Our target was a HEAT repeat protein from Streptomyces: MAADPSPALGEALRHLARAVGRYEDDASYADGHDRWALYRAAMDTPAALPFLFDAVSLEPDGPLASGVVGDVLERVPGDERERWVGILPPAVRGFSARRARDLGVLESLEQGAVPAAAVDDLIDGWSDWLQGRAVGATADQDVLRVVSRKGRTKRIRQAAVDALRHR

Our starting binder was a nanobody, numbered here sequentially along its chain: EVQLVESGGGLVQPGGSLRLSCAASGRTLDGYLFGWFRQAPGQEREFVALIDWDDGYADYSDSAKGRFTISRDNAKNTVYLQMNSLKPEDTGVYFCAAWRFGRLSDFYWGQGTQVTVSS

Modelled complex:
Amino acid sequence: MAADPSPALGEALRHLARAVGRYEDDASYADGHDRWALYRAAMDTPAALPFLFDAVSLEPDGPLASGVVGDVLERVPGDERERWVGILPPAVRGFSARRARDLGVLESLEQGAVPAAAVDDLIDGWSDWLQGRAVGATADQDVLRVVSRKGRTKRIRQAAVDALRHR
Amino acid sequence: EVQLVESGGGLVQPGGSLRLSCAASGRTLDGYLFGWFRQAPGQEREFVALIDWDDGYADYSDSAKGRFTISRDNAKNTVYLQMNSLKPEDTGVYFCAAWRFGRLSDFYWGQGTQVTVSS
């Protein structure tokens, strides 16, 4: 249910609003959708990320906080991800931590640092999300061939086949 | 524009069971997380369980572990919460939520279903 933010959250929201150019003297931000809109604006404003961190660390709406952290994990360096996952309530951290690890694997694939043989050994343990994103992350045709064979779903396997045709 | 409708709440004695349903409509659910939250009068909503729509990864609050099971039926666009061994402290309004991790989408809440555990 909508309720006025705690004083600490209210202060953090005012700082964030200034950082993204949306400050309003009388904004209450009791409605989570108003907070979401502010958090969304911050994702396009790298200088605002520290203020976003402070506000989200105080966010009472778990789905809202989780969604924001999910977006942020794709925008920050890998060595920042554990810190961002850590501001979520313990009960929802598991999914976010799994996604942060998957993003690390995607970065390694983008860098060409994961041989196709390793992908062949590991892919059955990857999330569906990671398997699908790997197709867009890798330039290595041998990795794409592994995904085209071992991808868990027809959609994942077809995406890899399509990627091979355009290389 | 995902719409969520909860059902299955009711009055039950301690030790009893209920199964809640959350029917989702409005778009494809690929990439969504679903969660169950509950709220007792005068308290903030608290997390109960979540499920990844795509691969079924599930997680639970400490109070739910061992007693509650979240599941989904992709064909029916429905998420379930099976609640066993209910206690009076489980009393509250149970809300379904859906949100997307890592995408520019809104989060969605249902209207809630009342669960009352009373002797």

The site was mostly helical. On the target, it ran from H33 and W36, across the stretch from D61 to D71, to F95, R98 and the nearby D128. Everything I say about structures and binding comes from computational prediction, with nothing measured.

We began in the binder's CDR3 with D106->P, where the aspartate only grazed target W36. The predicted verdict was much improved binding, and this became the working design. Proline also just brushed W36, but binder G102 gained a backbone hydrogen bond with target G67. Proline restricts the backbone, so it may have steadied the loop; shedding a negative charge may also have helped.

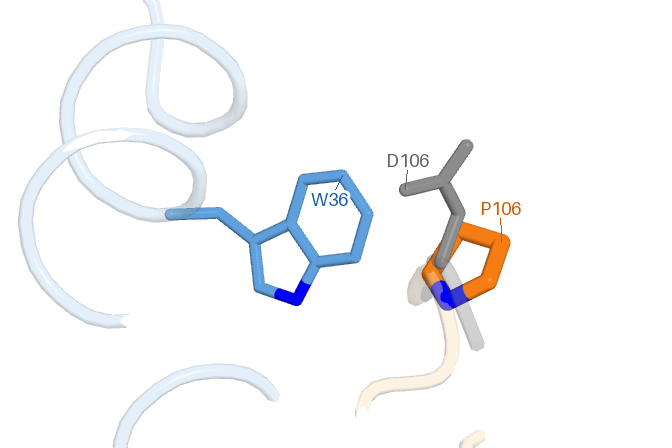
D106->P beside target W36, with the old side chain gray, the new one orange and target residues blue. Here and below, any dashes link polar atoms that lie close in one sampled model; only those that persist from model to model count as bonds in the text.

Next came D59->Y in CDR2, where the aspartate lightly touched target A91, G94 and F95. The variant's predicted hold was far weaker. It had no reliable binding pose, so I can only suggest that the ring was too bulky for this spot.

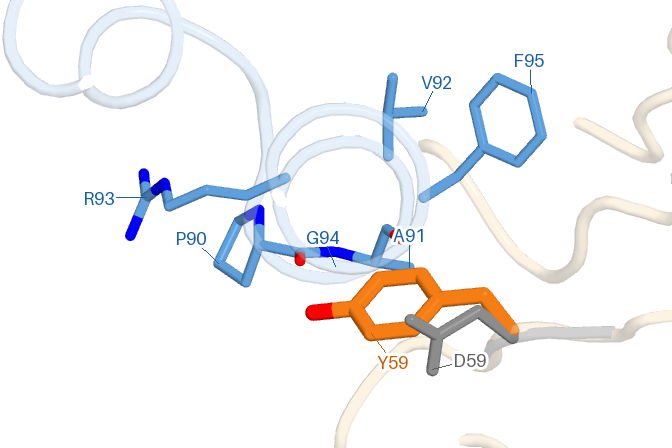
D59->Y laid onto the earlier design's pose, near target A91, G94 and F95.

D59->R replaced the same lightly touching aspartate. This was probably a much worse binder, going by the prediction. Arginine packed against target F95, but contacts with target M1, V92 and L73 disappeared while others formed. Taken with tyrosine, this suggested that the position preferred a short side chain, a negative one, or both.

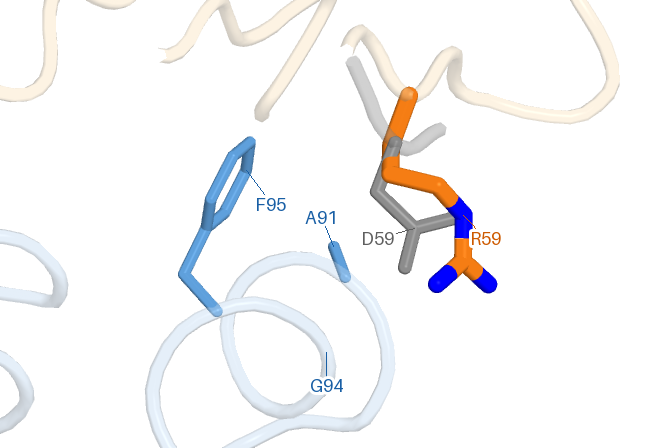
D59->R with target A91, G94 and F95.

In CDR3, G102->E replaced the glycine whose backbone bonded to target G67. Of the two, the working design was predicted to bind far better, and the variant found no convincing pose. There may have been little room for a side chain, and target D71 and E74 could have repelled an acid.

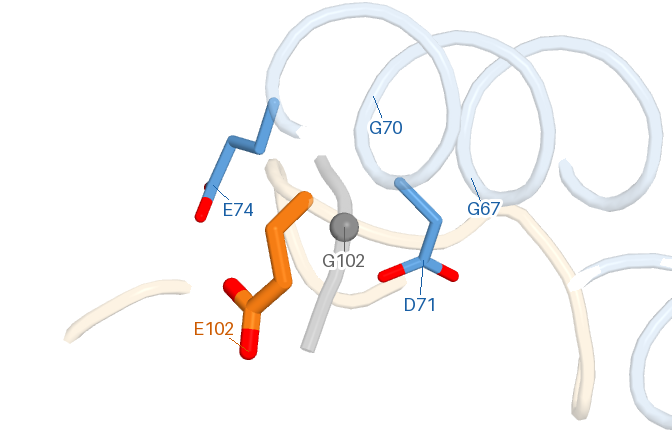
G102->E laid onto the earlier design's pose, near target G67, G70, D71 and E74.

Y57->L changed a CDR2 tyrosine that lay against target F95 and R98. The substitution was predicted to hurt binding badly, and no dependable pose emerged. An aromatic face suits both a phenyl ring and an arginine's positive charge, and leucine probably could not stand in for it.

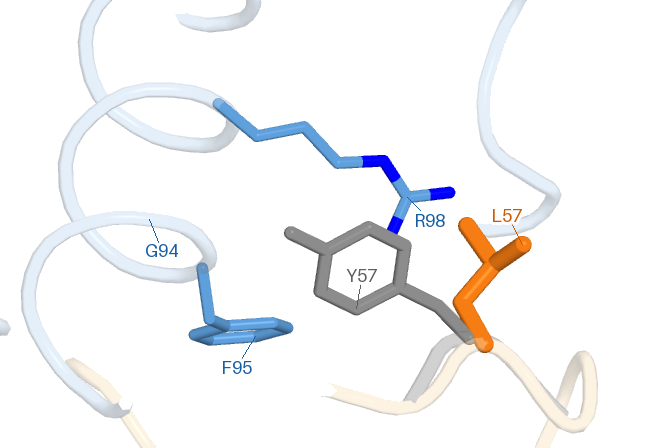
Y57->L laid onto the earlier design's pose, near target G94, F95 and R98.

Then came F107->R in CDR3. The phenylalanine nestled among target G32, H33, W36, D61 and L64, with its backbone bonded to H33. Against the working design, the variant showed a large predicted loss of affinity and could not be placed with confidence. Burying a charge in this largely nonpolar pocket was probably costly.

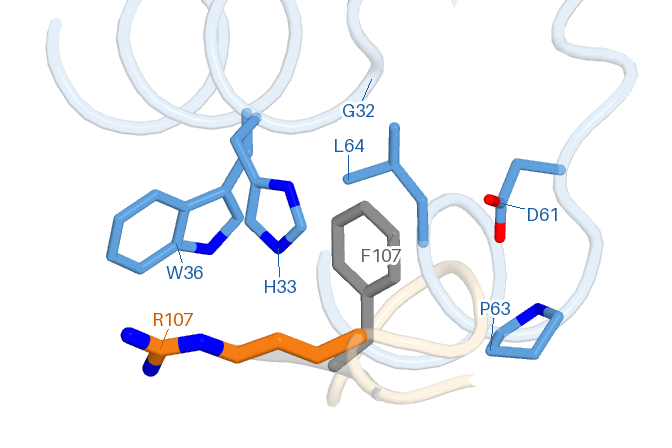
F107->R laid onto the earlier design's pose, near target H33, W36 and L64.

D55->S altered a CDR2 aspartate that formed a salt bridge with target R98 and bonded to the backbone of target D128, though it sat close to that residue's like charge. Predicted binding worsened sharply, with no trustworthy pose. Neutral serine could not make the salt bridge, which apparently mattered more than any repulsion.

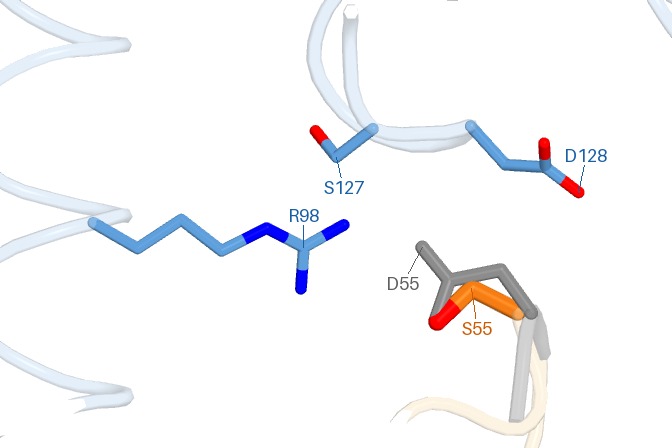
D55->S laid onto the earlier design's pose, near target R98, S127 and D128.

The next step was F101->L in CDR3, where the ring touched target S66, V69, G70, L73, F95, S96 and R99. The modelled hold was stronger, and we carried leucine forward. It packed against G70 and R99, and its backbone bonded to R99. Binder G102 traded its bond with target G67 for one with D71, binder P106 settled against target W36, and binder D52 formed a salt bridge with target R98. The smaller side chain perhaps let the loop seat better, despite touching less itself.

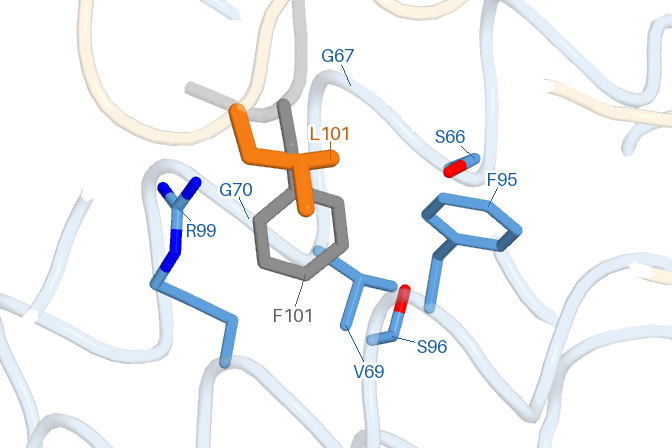
F101->L with target S66, G70, F95 and R99.

L50->I reshaped a CDR2 residue resting on target V92 and F95. The variant was predicted to be the better binder, and it joined the working design. Isoleucine kept those partners, while binder D59 took over from D52 in packing against target F95. Branching nearer the backbone may have fitted this hydrophobic patch better, though the contacts alone did not explain the gain.

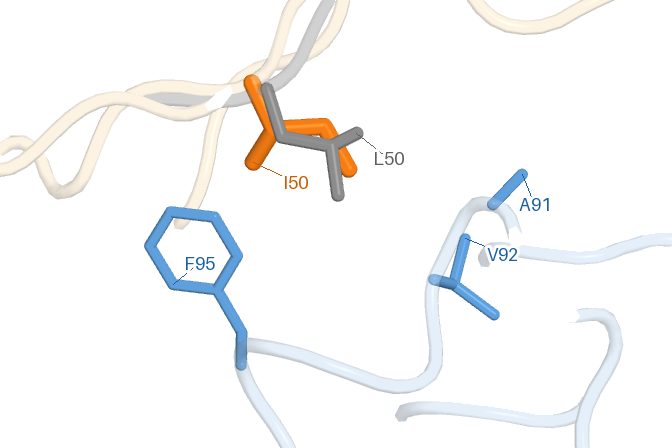
L50->I with target A91, V92 and F95.

We returned to the glycine with G102->L; its backbone now bonded to target D71. The prediction strongly favored the working design. Leucine reached target W129, but binder R103 lost its own backbone bond to D71. Since glutamate had also fared poorly, the loop likely depended on glycine's small size or backbone freedom.

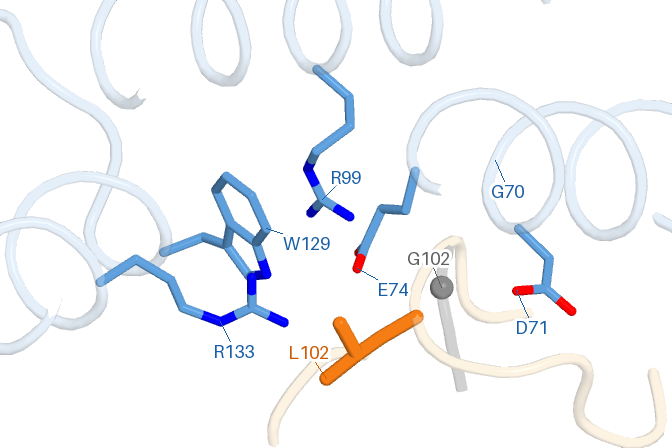
G102->L with target D71, E74, R99 and W129.

A97->L enlarged an alanine at the base of CDR3 that touched target P63. This substitution was computed to hurt binding greatly. Leucine still met P63, but binder W109 lost its packing there and binder F107 lost its contact with target D61. The extra bulk seemed to crowd out its neighbors.

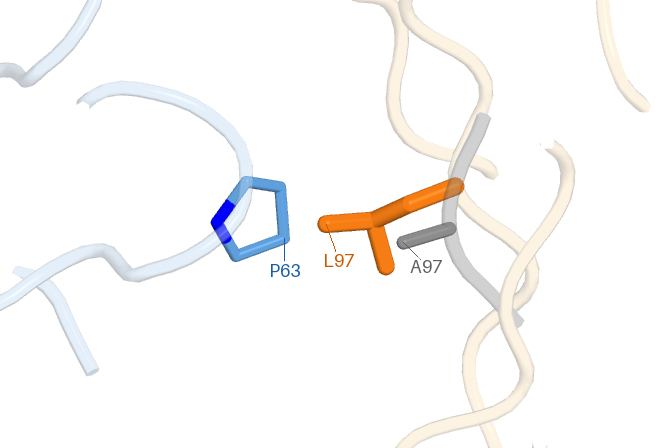
A97->L with target P63.

F107->R was then tried on the updated working design, where the ring still filled the pocket by target H33, W36 and L64. The variant showed a steep drop in predicted affinity and again lacked a credible pose. The intervening substitutions had apparently made the pocket no more welcoming to arginine.

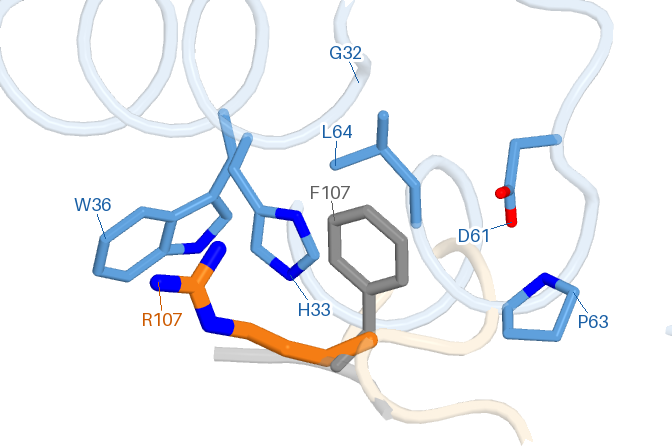
F107->R laid onto the updated working design's pose, near target H33, W36 and L64.

P106->E replaced the proline that now packed against target W36. Predicted binding worsened. Glutamate made no lasting target contact, and binder L104 lost its packing against target M43 and D71, although binder S105 gained contacts with G67 and D71. Proline had now outperformed both acids, consistent with a preference for a rigid, uncharged residue.

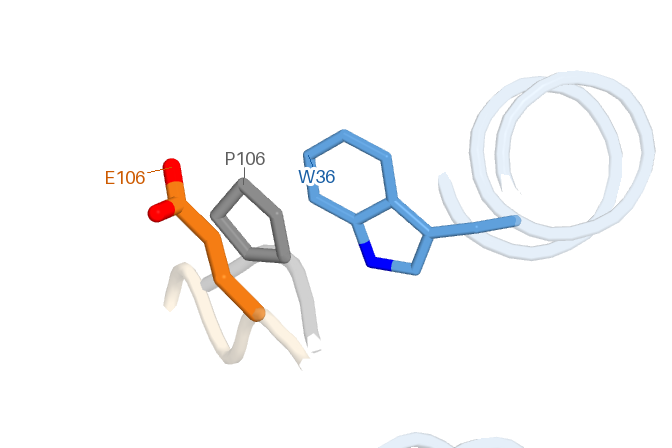
P106->E beside target W36.

With F107->D, we again changed the ring lying among target H33, W36, D61 and L64. The expected hold was much weaker, and no reliable pose was found. A short acid would probably leave the pocket underfilled and bring a like charge near D61.

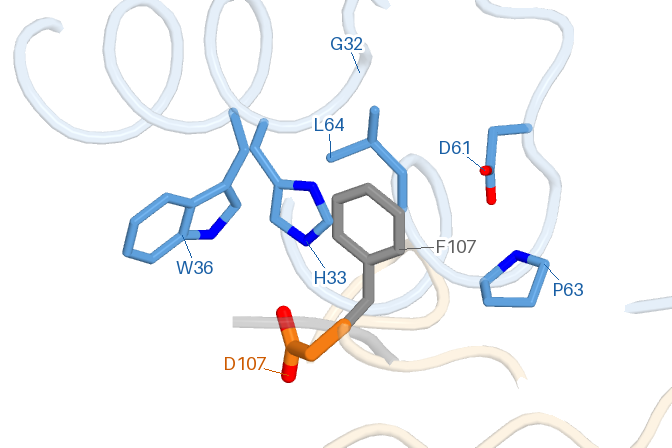
F107->D laid onto the earlier design's pose, near target H33, W36, D61 and L64.

F107->E put a longer acid in place of that same pocket-filling ring. This was probably a far worse binder, with the prediction again unable to settle on a pose. Extra reach evidently did not offset the charge and the missing ring.

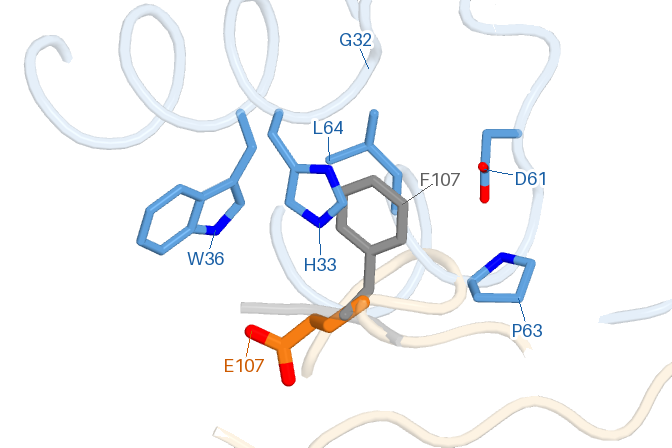
F107->E laid onto the earlier design's pose, near target H33, W36, D61 and L64.

F107->I swapped the ring, with its contacts to target G32, H33, W36, D61 and L64, for a branched hydrophobe. Of the two, the working design was the better predicted binder, though by less than with the charged residues. Isoleucine packed against target P63 and L64 but did not reach H33 or W36, and binder A97 lost touch with P63. Hydrophobicity seemed to do only part of the job, with the broad ring supplying the rest.

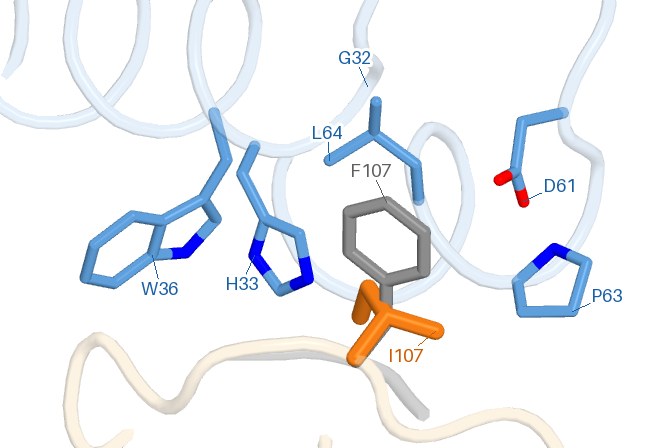
F107->I with target H33, W36, P63 and L64.

The best design overall therefore carried D106->P, F101->L and L50->I. It was predicted to bind far better than the start, with a confidently modelled interface: EVQLVESGGGLVQPGGSLRLSCAASGRTLDGYLFGWFRQAPGQEREFVAIIDWDDGYADYSDSAKGRFTISRDNAKNTVYLQMNSLKPEDTGVYFCAAWRLGRLSPFYWGQGTQVTVSS

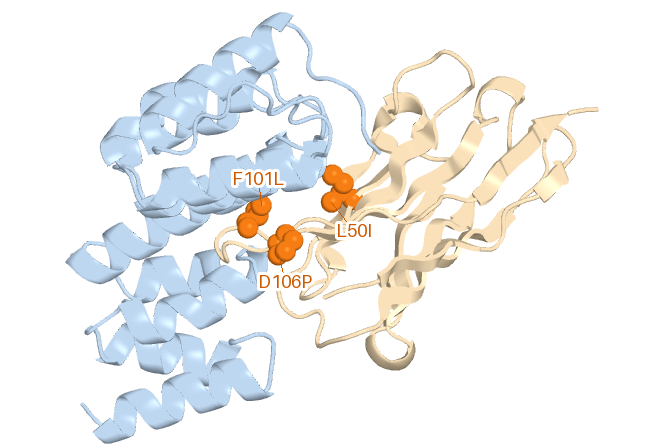
The whole final complex, with the target pale blue, the binder pale orange and the side chains that differ from the start as orange spheres.

So what did this target want? The predictions favored aromatic rings at binder 107, in the pocket by target H33, W36 and L64, and at binder 57, against target F95 and R98. They favored aspartate at binder 55 to pair with R98, and isoleucine at 50 over target V92 and F95. In CDR3 they favored leucine at 101, glycine at 102 and proline at 106, in a loop whose backbone bonded to target R99, D71, W36 and H33. Binder W99 and W109 also packed around target P63, though neither was varied.

The things to avoid, by these predictions, were charge at binder 107, acids at 106, loss of the ring at 57 or the acid at 55, and larger side chains at 59, 97 and 102.